# Nanobody variants against a bacterial BolA family transcriptional regulator

A tyrosine projects from a helix in the middle of this site on a bacterial BolA family transcriptional regulator, offering both an aromatic ring and a hydroxyl group. Around it lie leucines, an arginine, a methionine and a neighboring strand.

Target sequence: MITSETLTSYVRKAMPDAQVSVTDKTGALDHLAVRIVSNAFKDKNLLDRHRMVYQALNEPMKDGRIHALEIKADTPDGN

Starting nanobody (VHH): EVQLVESGGGLVQPGGSLRLSCAASGFISERTVHSWVRQAPGKGLEWVATIDNIVGTIDYVDSVKGRFTISRDNAKKSLYLQMNSLRAEDTAVYYCARFDVLDPDELYRGQGTLVTVSS

Folding the sequences together gives this model.
Amino acid sequence: MITSETLTSYVRKAMPDAQVSVTDKTGALDHLAVRIVSNAFKDKNLLDRHRMVYQALNEPMKDGRIHALEIKADTPDGN
Amino acid sequence: EVQLVESGGGLVQPGGSLRLSCAASGFISERTVHSWVRQAPGKGLEWVATIDNIVGTIDYVDSVKGRFTISRDNAKKSLYLQMNSLRAEDTAVYYCARFDVLDPDELYRGQGTLVTVSS
């Protein structure tokens, strides 16, 4: 299981300006809905945005702290 | 090693329809993100559509919204692109692309299938 604070720290290591919102879908902190807002997503399509997020969270995905992840990846201005 | 094979391309008149298929061989993780990308003659790769296998989120490039539909069949390990109301600008080689969420640096792409929209 991973805390929202630890998840946010992983994301911000890759995307320093990220604002991160985490929702625990199961109550067990292992299936998470995450919304990430960062300028790093500017001009990136959905495929590339998802790859960036999974790259940032690779360690907790591989060690099992995250079993499933729902991603919403936005820029601050909605583009 | 996983191999991806696209099929269903061909020559079609403007306004016509085609359905593209992508078959995977080898062992496939259920934690896969799938996309269609295309390359028009003399142009770079353009992302067309994505379906996230975990969430099921679907998104399209604006130019194809309302005309193209991405879908998958997990039992057959297949990805589809239904293309309706085709236009000359849709002429391209279409590739399926995928990555495992545990190995996001490794993007797999097939050899492509040619779609030509011409009178």

Residues are numbered sequentially along each chain, not by an antibody convention. At the start, the binder's CDR3 covers that tyrosine, Y54, while framework W47 rests on target N45, L46 and L47, and CDR2 reaches target E70. All structures and outcomes here are computed, and none is measured. Each step is made on, and compared with, the best design so far, called the reference.

## Step 1: V101I

Binder V101, in CDR3, sits against target Y54 and M61, and isoleucine adds a carbon. Predicted affinity is essentially unchanged, so valine stays. I101 touches the same residues, suggesting that the extra carbon fits but adds nothing useful.

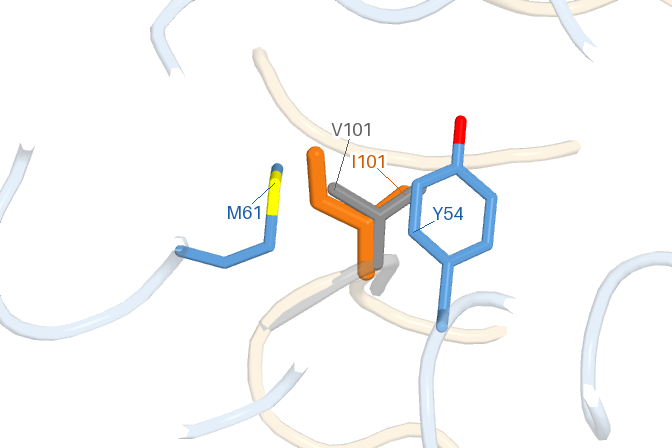
V101I beside target Y54 and M61, with the old side chain in gray, the new one in orange and target residues in blue. These views use one predicted model apiece and draw its polar contacts as dashes; the text follows the consensus of the predictions, so the two can differ.

## Step 2: V55T

In CDR2, V55 leans on target E70. Threonine keeps its branched shape but replaces a methyl with a hydroxyl. The variant comes out ahead in the prediction and becomes the reference. T55 still meets E70, and binder D52 gains a hydrogen bond to target Y54. A more polar neighbor may suit the glutamate, or the loop may settle differently.

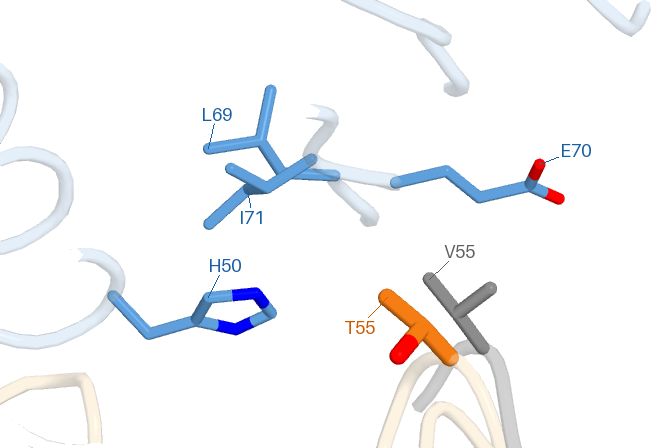
V55T with target H50, L69, E70 and I71.

## Step 3: V33M+P104Y

V33 in CDR1 only grazes target Y54. P104 in CDR3 lies against target R51, Y54 and Q55, with a backbone hydrogen bond to R51. Enlarging both is strongly disfavored by the calculation, and the pair is dropped. No reliable binding geometry emerges. Crowding against the helix is plausible, but this step cannot assign it to either edit.

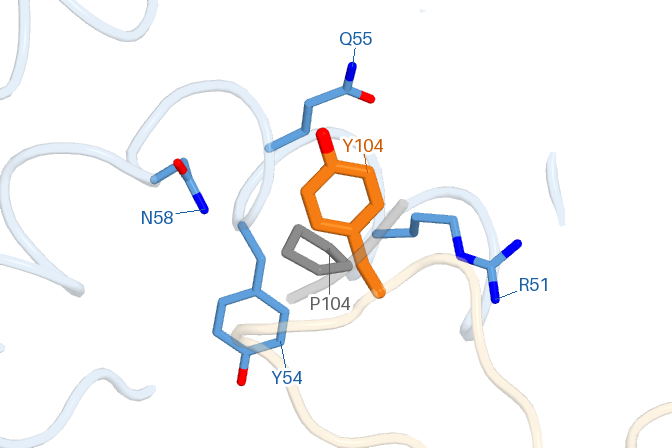
P104Y with target R51, Y54, Q55 and N58.

## Step 4: I28T+E106K

I28 in CDR1 has no lasting contact with the target, and E106 in CDR3 just brushes target R51. Computed binding goes up, and both edits are carried forward. T28 remains out of steady contact and K106 is as marginal as the glutamate was, so the contacts do not explain the gain.

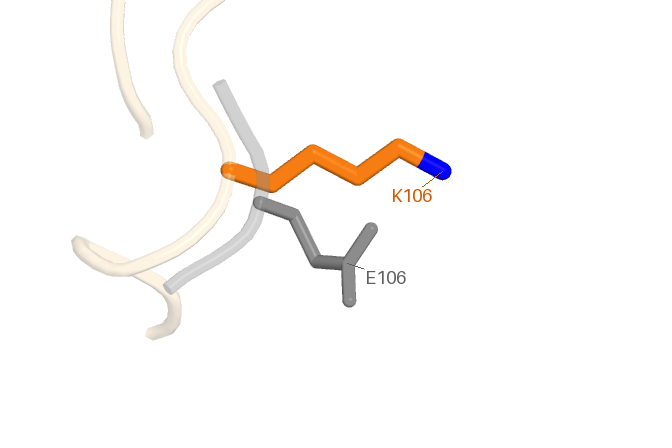
E106K, with no target residue near enough to be drawn.

## Step 5: V101M

The binder valine resting on target Y54 and M61 becomes a longer, unbranched methionine. Predicted affinity decreases, and the reference stands. M101 reaches the same partners. Because isoleucine is tolerated, the position may prefer a β-branched residue to a flexible chain that costs more to hold still.

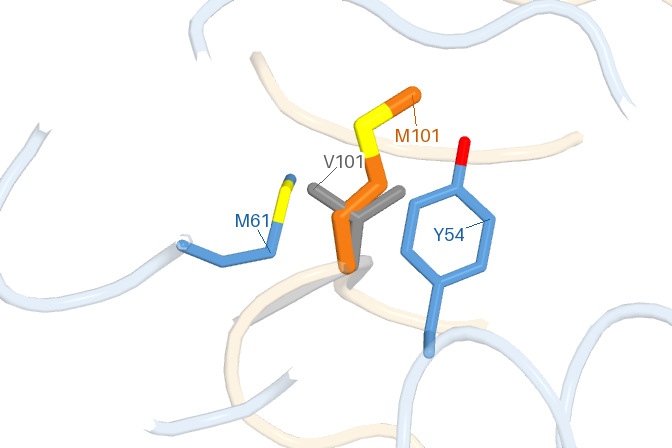
V101M with target Y54 and M61.

## Step 6: P104S

Serine replaces the CDR3 proline, which contacts target Y54 and Q55 and makes a backbone hydrogen bond to R51. By the model, this variant is much less likely to bind, and it is set aside. S104 keeps the bond and touches R51, but leaves Y54 and Q55. Binder D105 also loses its hydrogen bond and packing with Q55. The proline ring probably supplies both contact surface and a constraint that positions its neighbor.

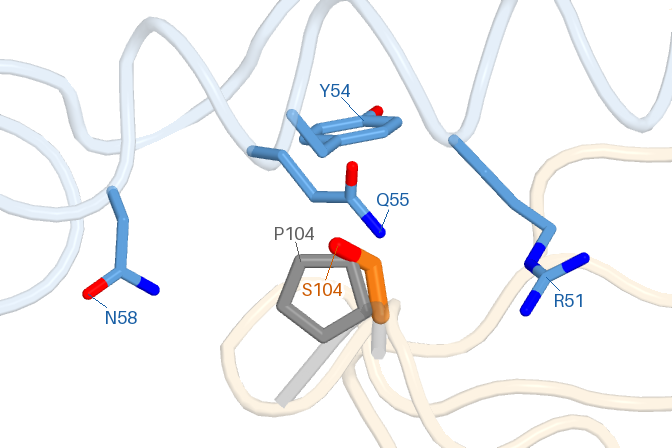
P104S with target R51, Y54, Q55 and N58.

## Step 7: D52S+T55G+V101P

In the reference, binder D52 hydrogen-bonds to target Y54, T55 touches target E70, and V101 touches target Y54 and M61. Computed binding goes down sharply, so none of the edits is kept. S52 and G55 make no steady contact, P101 retains Y54 without M61, and binder D105 stops packing against target Q55. The smaller CDR2 residues probably fall short of the surface, though each edit's share is unresolved.

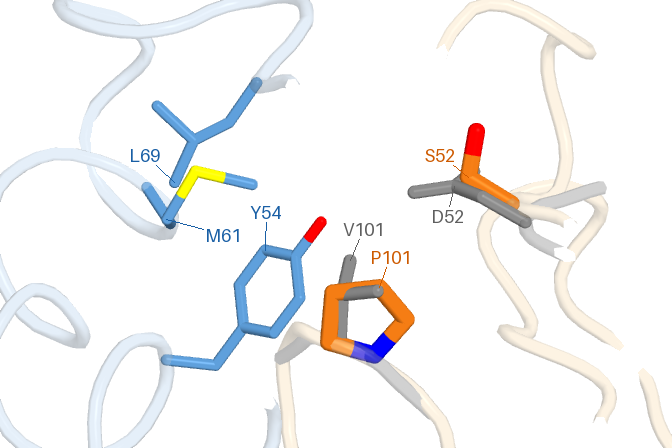
V101P and D52S with target Y54, M61 and L69.

## Step 8: D52S+V101P

This step leaves T55 in place while changing binder D52, bonded to target Y54, and V101, which lies on Y54 and M61. It comes out far behind in the prediction and is discarded. The binder cannot be placed with confidence. A large loss thus occurs without T55G, perhaps because both remaining edits disturb the surroundings of the tyrosine.

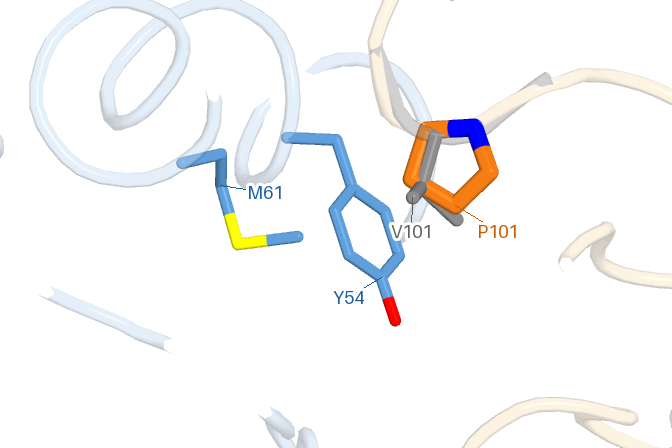
V101P with target Y54 and M61.

## Step 9: D52L+D105T+L107W

Binder D52 bonds to target Y54. In CDR3, D105 has a backbone hydrogen bond to target R51 and both bonds to and touches Q55, while L107 rests on target L47 and R51. Predicted affinity decreases greatly, leaving the reference unchanged.

L52 now touches target E70, T105 keeps only the R51 bond, and W107 retains the leucine's partners. Elsewhere, binder R31 bonds to the backbone of target I66, binder V33 and T55 gain target Y54 and H31 respectively, and binder S35 loses L47. The added contacts apparently fail to offset the lost polar bonds or the bulk of tryptophan.

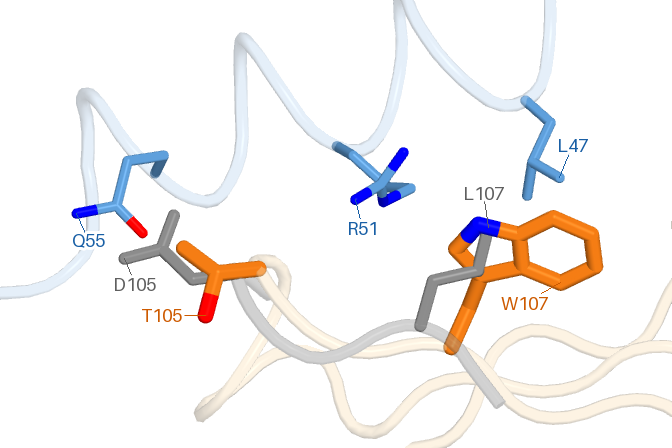
D105T and L107W with target L47, R51 and Q55.

## Step 10: P104Y

The only edit here puts tyrosine in place of the binder proline that contacts target R51, Y54 and Q55. The calculation strongly disfavors it, and proline stays. No dependable pose is found, so this edit suffices for a loss like that in step 3. With both small serine and large tyrosine faring poorly, proline's particular shape and rigidity seem to matter more than size.

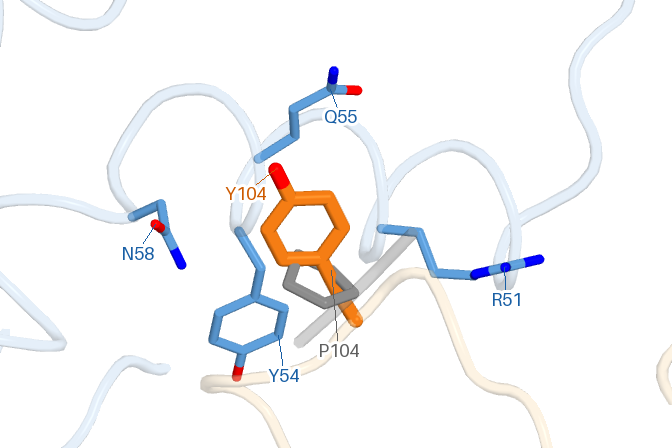
P104Y beside target R51, Y54, Q55 and N58.

## Step 11: S35V

S35 in CDR1 is a small polar residue lying against target L47. With valine there, the design is more likely to bind, by the model, and becomes the reference. V35 still contacts L47, and its methyl groups probably suit a leucine better than a hydroxyl does.

Other contacts shift too. Binder R31 gains a hydrogen bond to the backbone of target I66, and P104 settles against target R51. Binder F99, D105 and L107 lose packing with target H50, Q55 and L47, respectively, so the effect may not be purely local.

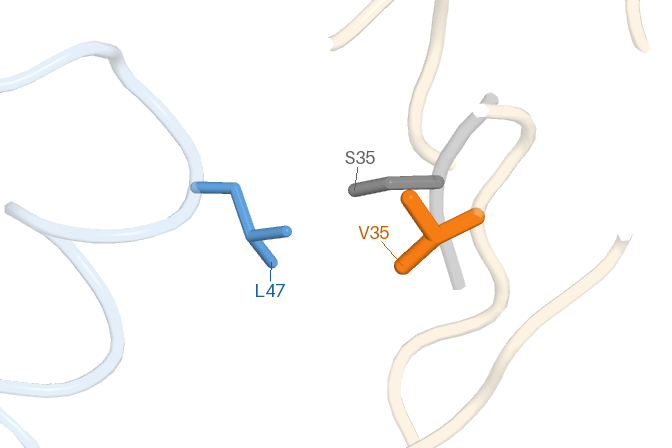
S35V with target L47.

## Step 12: R31G+T50L+K106E

R31 in CDR1 now bonds to the backbone of target I66 and H67. T50 in CDR2 skims target L46, and K106, here returned to glutamate, skims target R51. The combination comes out far behind in the prediction and is not retained.

G31 has no steady contact, L50 packs against L46, and E106 stays peripheral. Binder F99 regains target H50, while P104 loses its packing on R51. Removing the arginine's bonds is a likely cost, but the other edits may contribute.

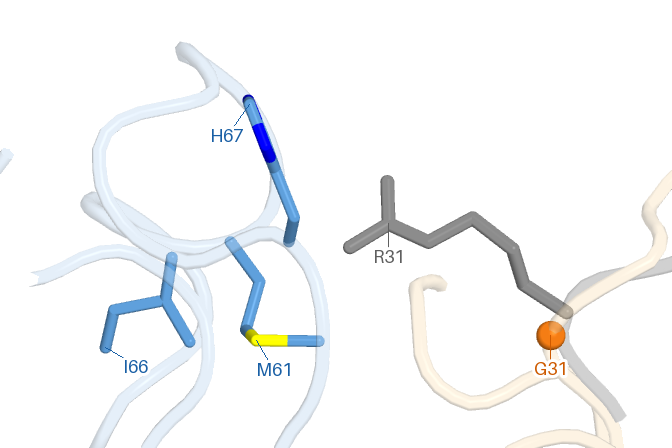
R31G with target M61, I66 and H67.

## Step 13: I54D

Binder I54, in CDR2, makes only light contact with target A68. Aspartate sends computed binding steeply down, and isoleucine is kept. The variant has no trustworthy pose, and the light original contact hardly explains so large an effect. One possibility is that a carboxylate is costly to strip of water beside a nonpolar part of the strand.

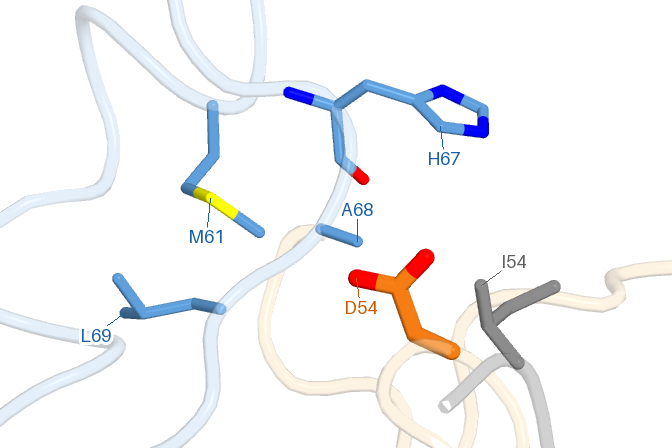
I54D, laid onto the earlier design's pose, with target M61, H67, A68 and L69.

## Step 14: V101P

Binder V101, against target Y54 and M61, becomes proline with no accompanying edit. Predicted affinity decreases sharply, and the reference holds. P101 touches Y54 but not M61. Binder R31 loses its bond to target I66, and D105 its backbone bond to target R51. Proline probably reaches less far and distorts CDR3 here. This edit alone could account for steps 7 and 8, leaving the effects of D52S and T55G unknown.

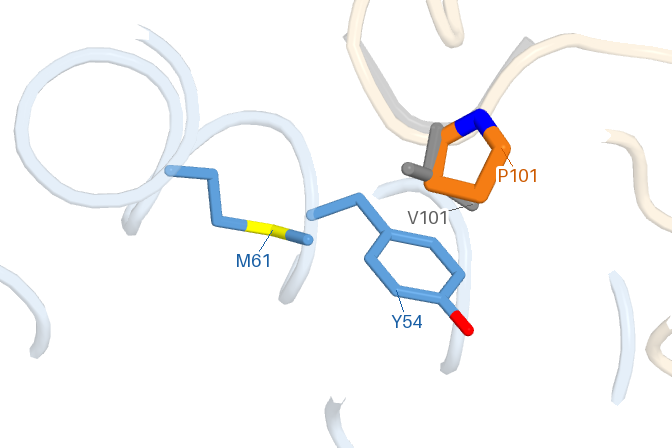
V101P beside target Y54 and M61.

## Step 15: R31L+T55R

Leucine replaces binder R31, which bonds to the backbone of target I66 and H67, and arginine replaces T55 next to target E70. By the model, the result is far less likely to bind, and neither edit is adopted. No confident arrangement supports a salt bridge to E70. Leucine's side chain cannot donate hydrogen bonds and arginine may be too long at position 55, but these explanations are not separated.

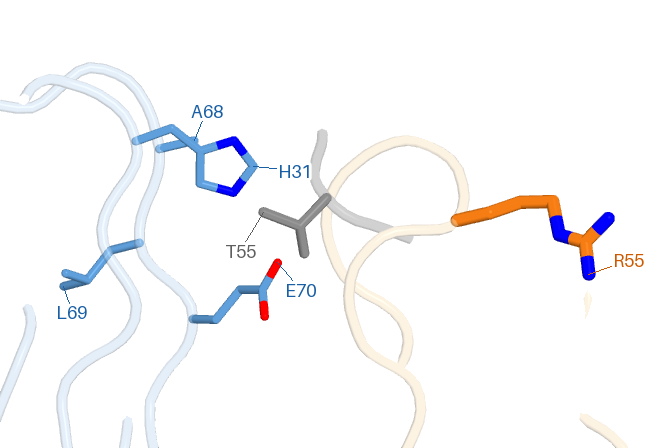
T55R, laid onto the earlier design's pose, with target H31, A68, L69 and E70.

## Step 16: R31G

This edit removes just the CDR1 side chain that reaches the backbone of target I66 and H67. It is disfavored by the calculation, so arginine remains. G31 makes no stable contact. Binder D52 loses its bond to target Y54, and binder W47 and P104 lose packing with target L47 and R51, respectively. The arginine may therefore steady the whole interface. The drop is smaller than in step 12, suggesting an added cost there from T50L, K106E or both.

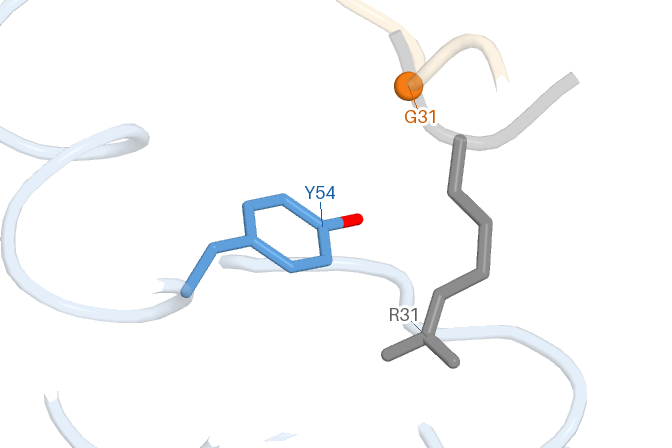
R31G, with the old binder laid onto the new pose and target Y54 drawn.

## Step 17: T55L+D59Y+L102V

In CDR2, T55 touches target E70 and D59 touches target L46. In CDR3, L102 lies on target M61 and K62 and makes a backbone hydrogen bond to N58. Predicted affinity increases, and all three edits enter the reference.

L55 spreads across target H31, A68, L69 and E70. Y59 rests on target L46 and H50 and bonds to the backbone of I71, while V102 preserves the leucine's contacts. Binder T57 gains target E70, and D52 loses its bond to target Y54. Broader coverage of the strands by CDR2 is a plausible cause, although no edit is tested alone.

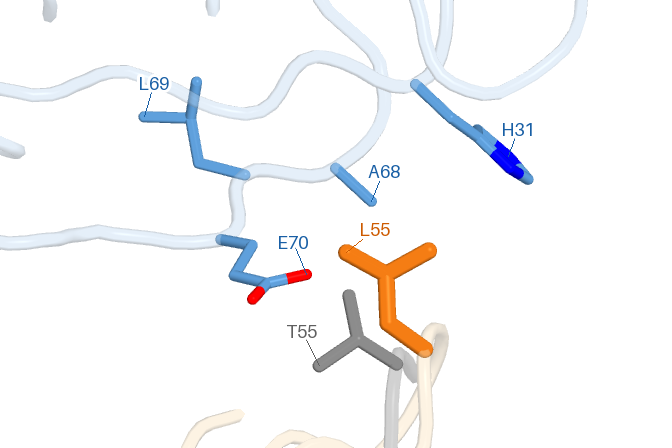
T55L with target H31, A68, L69 and E70.

## The resulting design: I28T+S35V+V55L+D59Y+L102V+E106K

The design from step 17 is the best overall. It comes out far ahead of the start in the prediction, and its interface is modelled with confidence.

Final sequence: EVQLVESGGGLVQPGGSLRLSCAASGFTSERTVHVWVRQAPGKGLEWVATIDNILGTIYYVDSVKGRFTISRDNAKKSLYLQMNSLRAEDTAVYYCARFDVVDPDKLYRGQGTLVTVSS

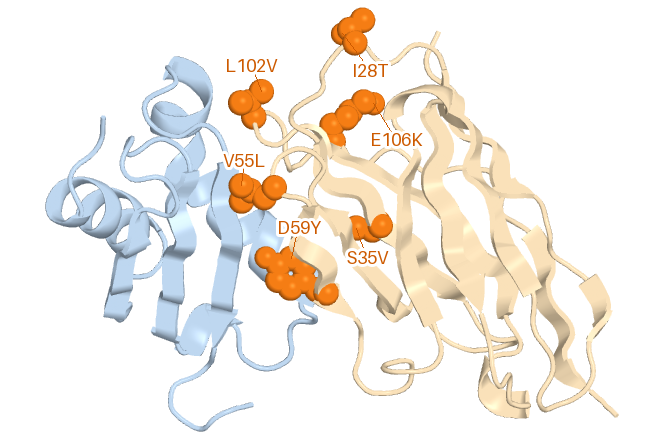
The final complex, with the target in pale blue, the binder in pale orange and side chains that differ from the start as orange spheres.

## What the target wants from a binder

The predictions favor a CDR3 that fits closely over the helix around target Y54. Binder F99 lays an aromatic ring on target L47, R51 and Y54, although it is never varied. Position 101 does best with valine or isoleucine against Y54 and M61, and position 104 with proline. Backbone hydrogen bonds link binder position 102 to target N58, and positions 104 and 105 to target R51.

Around that core, the calculation favors nonpolar cover for target L46 and L47, with valine at binder position 35 alongside framework W47. It also favors arginine at position 31, long enough to donate hydrogen bonds to the target backbone near I66 and H67. In CDR2, isoleucine is preferred to aspartate at 54, while leucine at 55 and tyrosine at 59 are supported only as a set with V102. Likewise, T28 and K106 are favored only as a pair, for no evident structural reason.

The predictions argue against proline or methionine at binder position 101, serine or tyrosine at 104, glycine at 31, and aspartate at 54, even though the original contact there looks slight.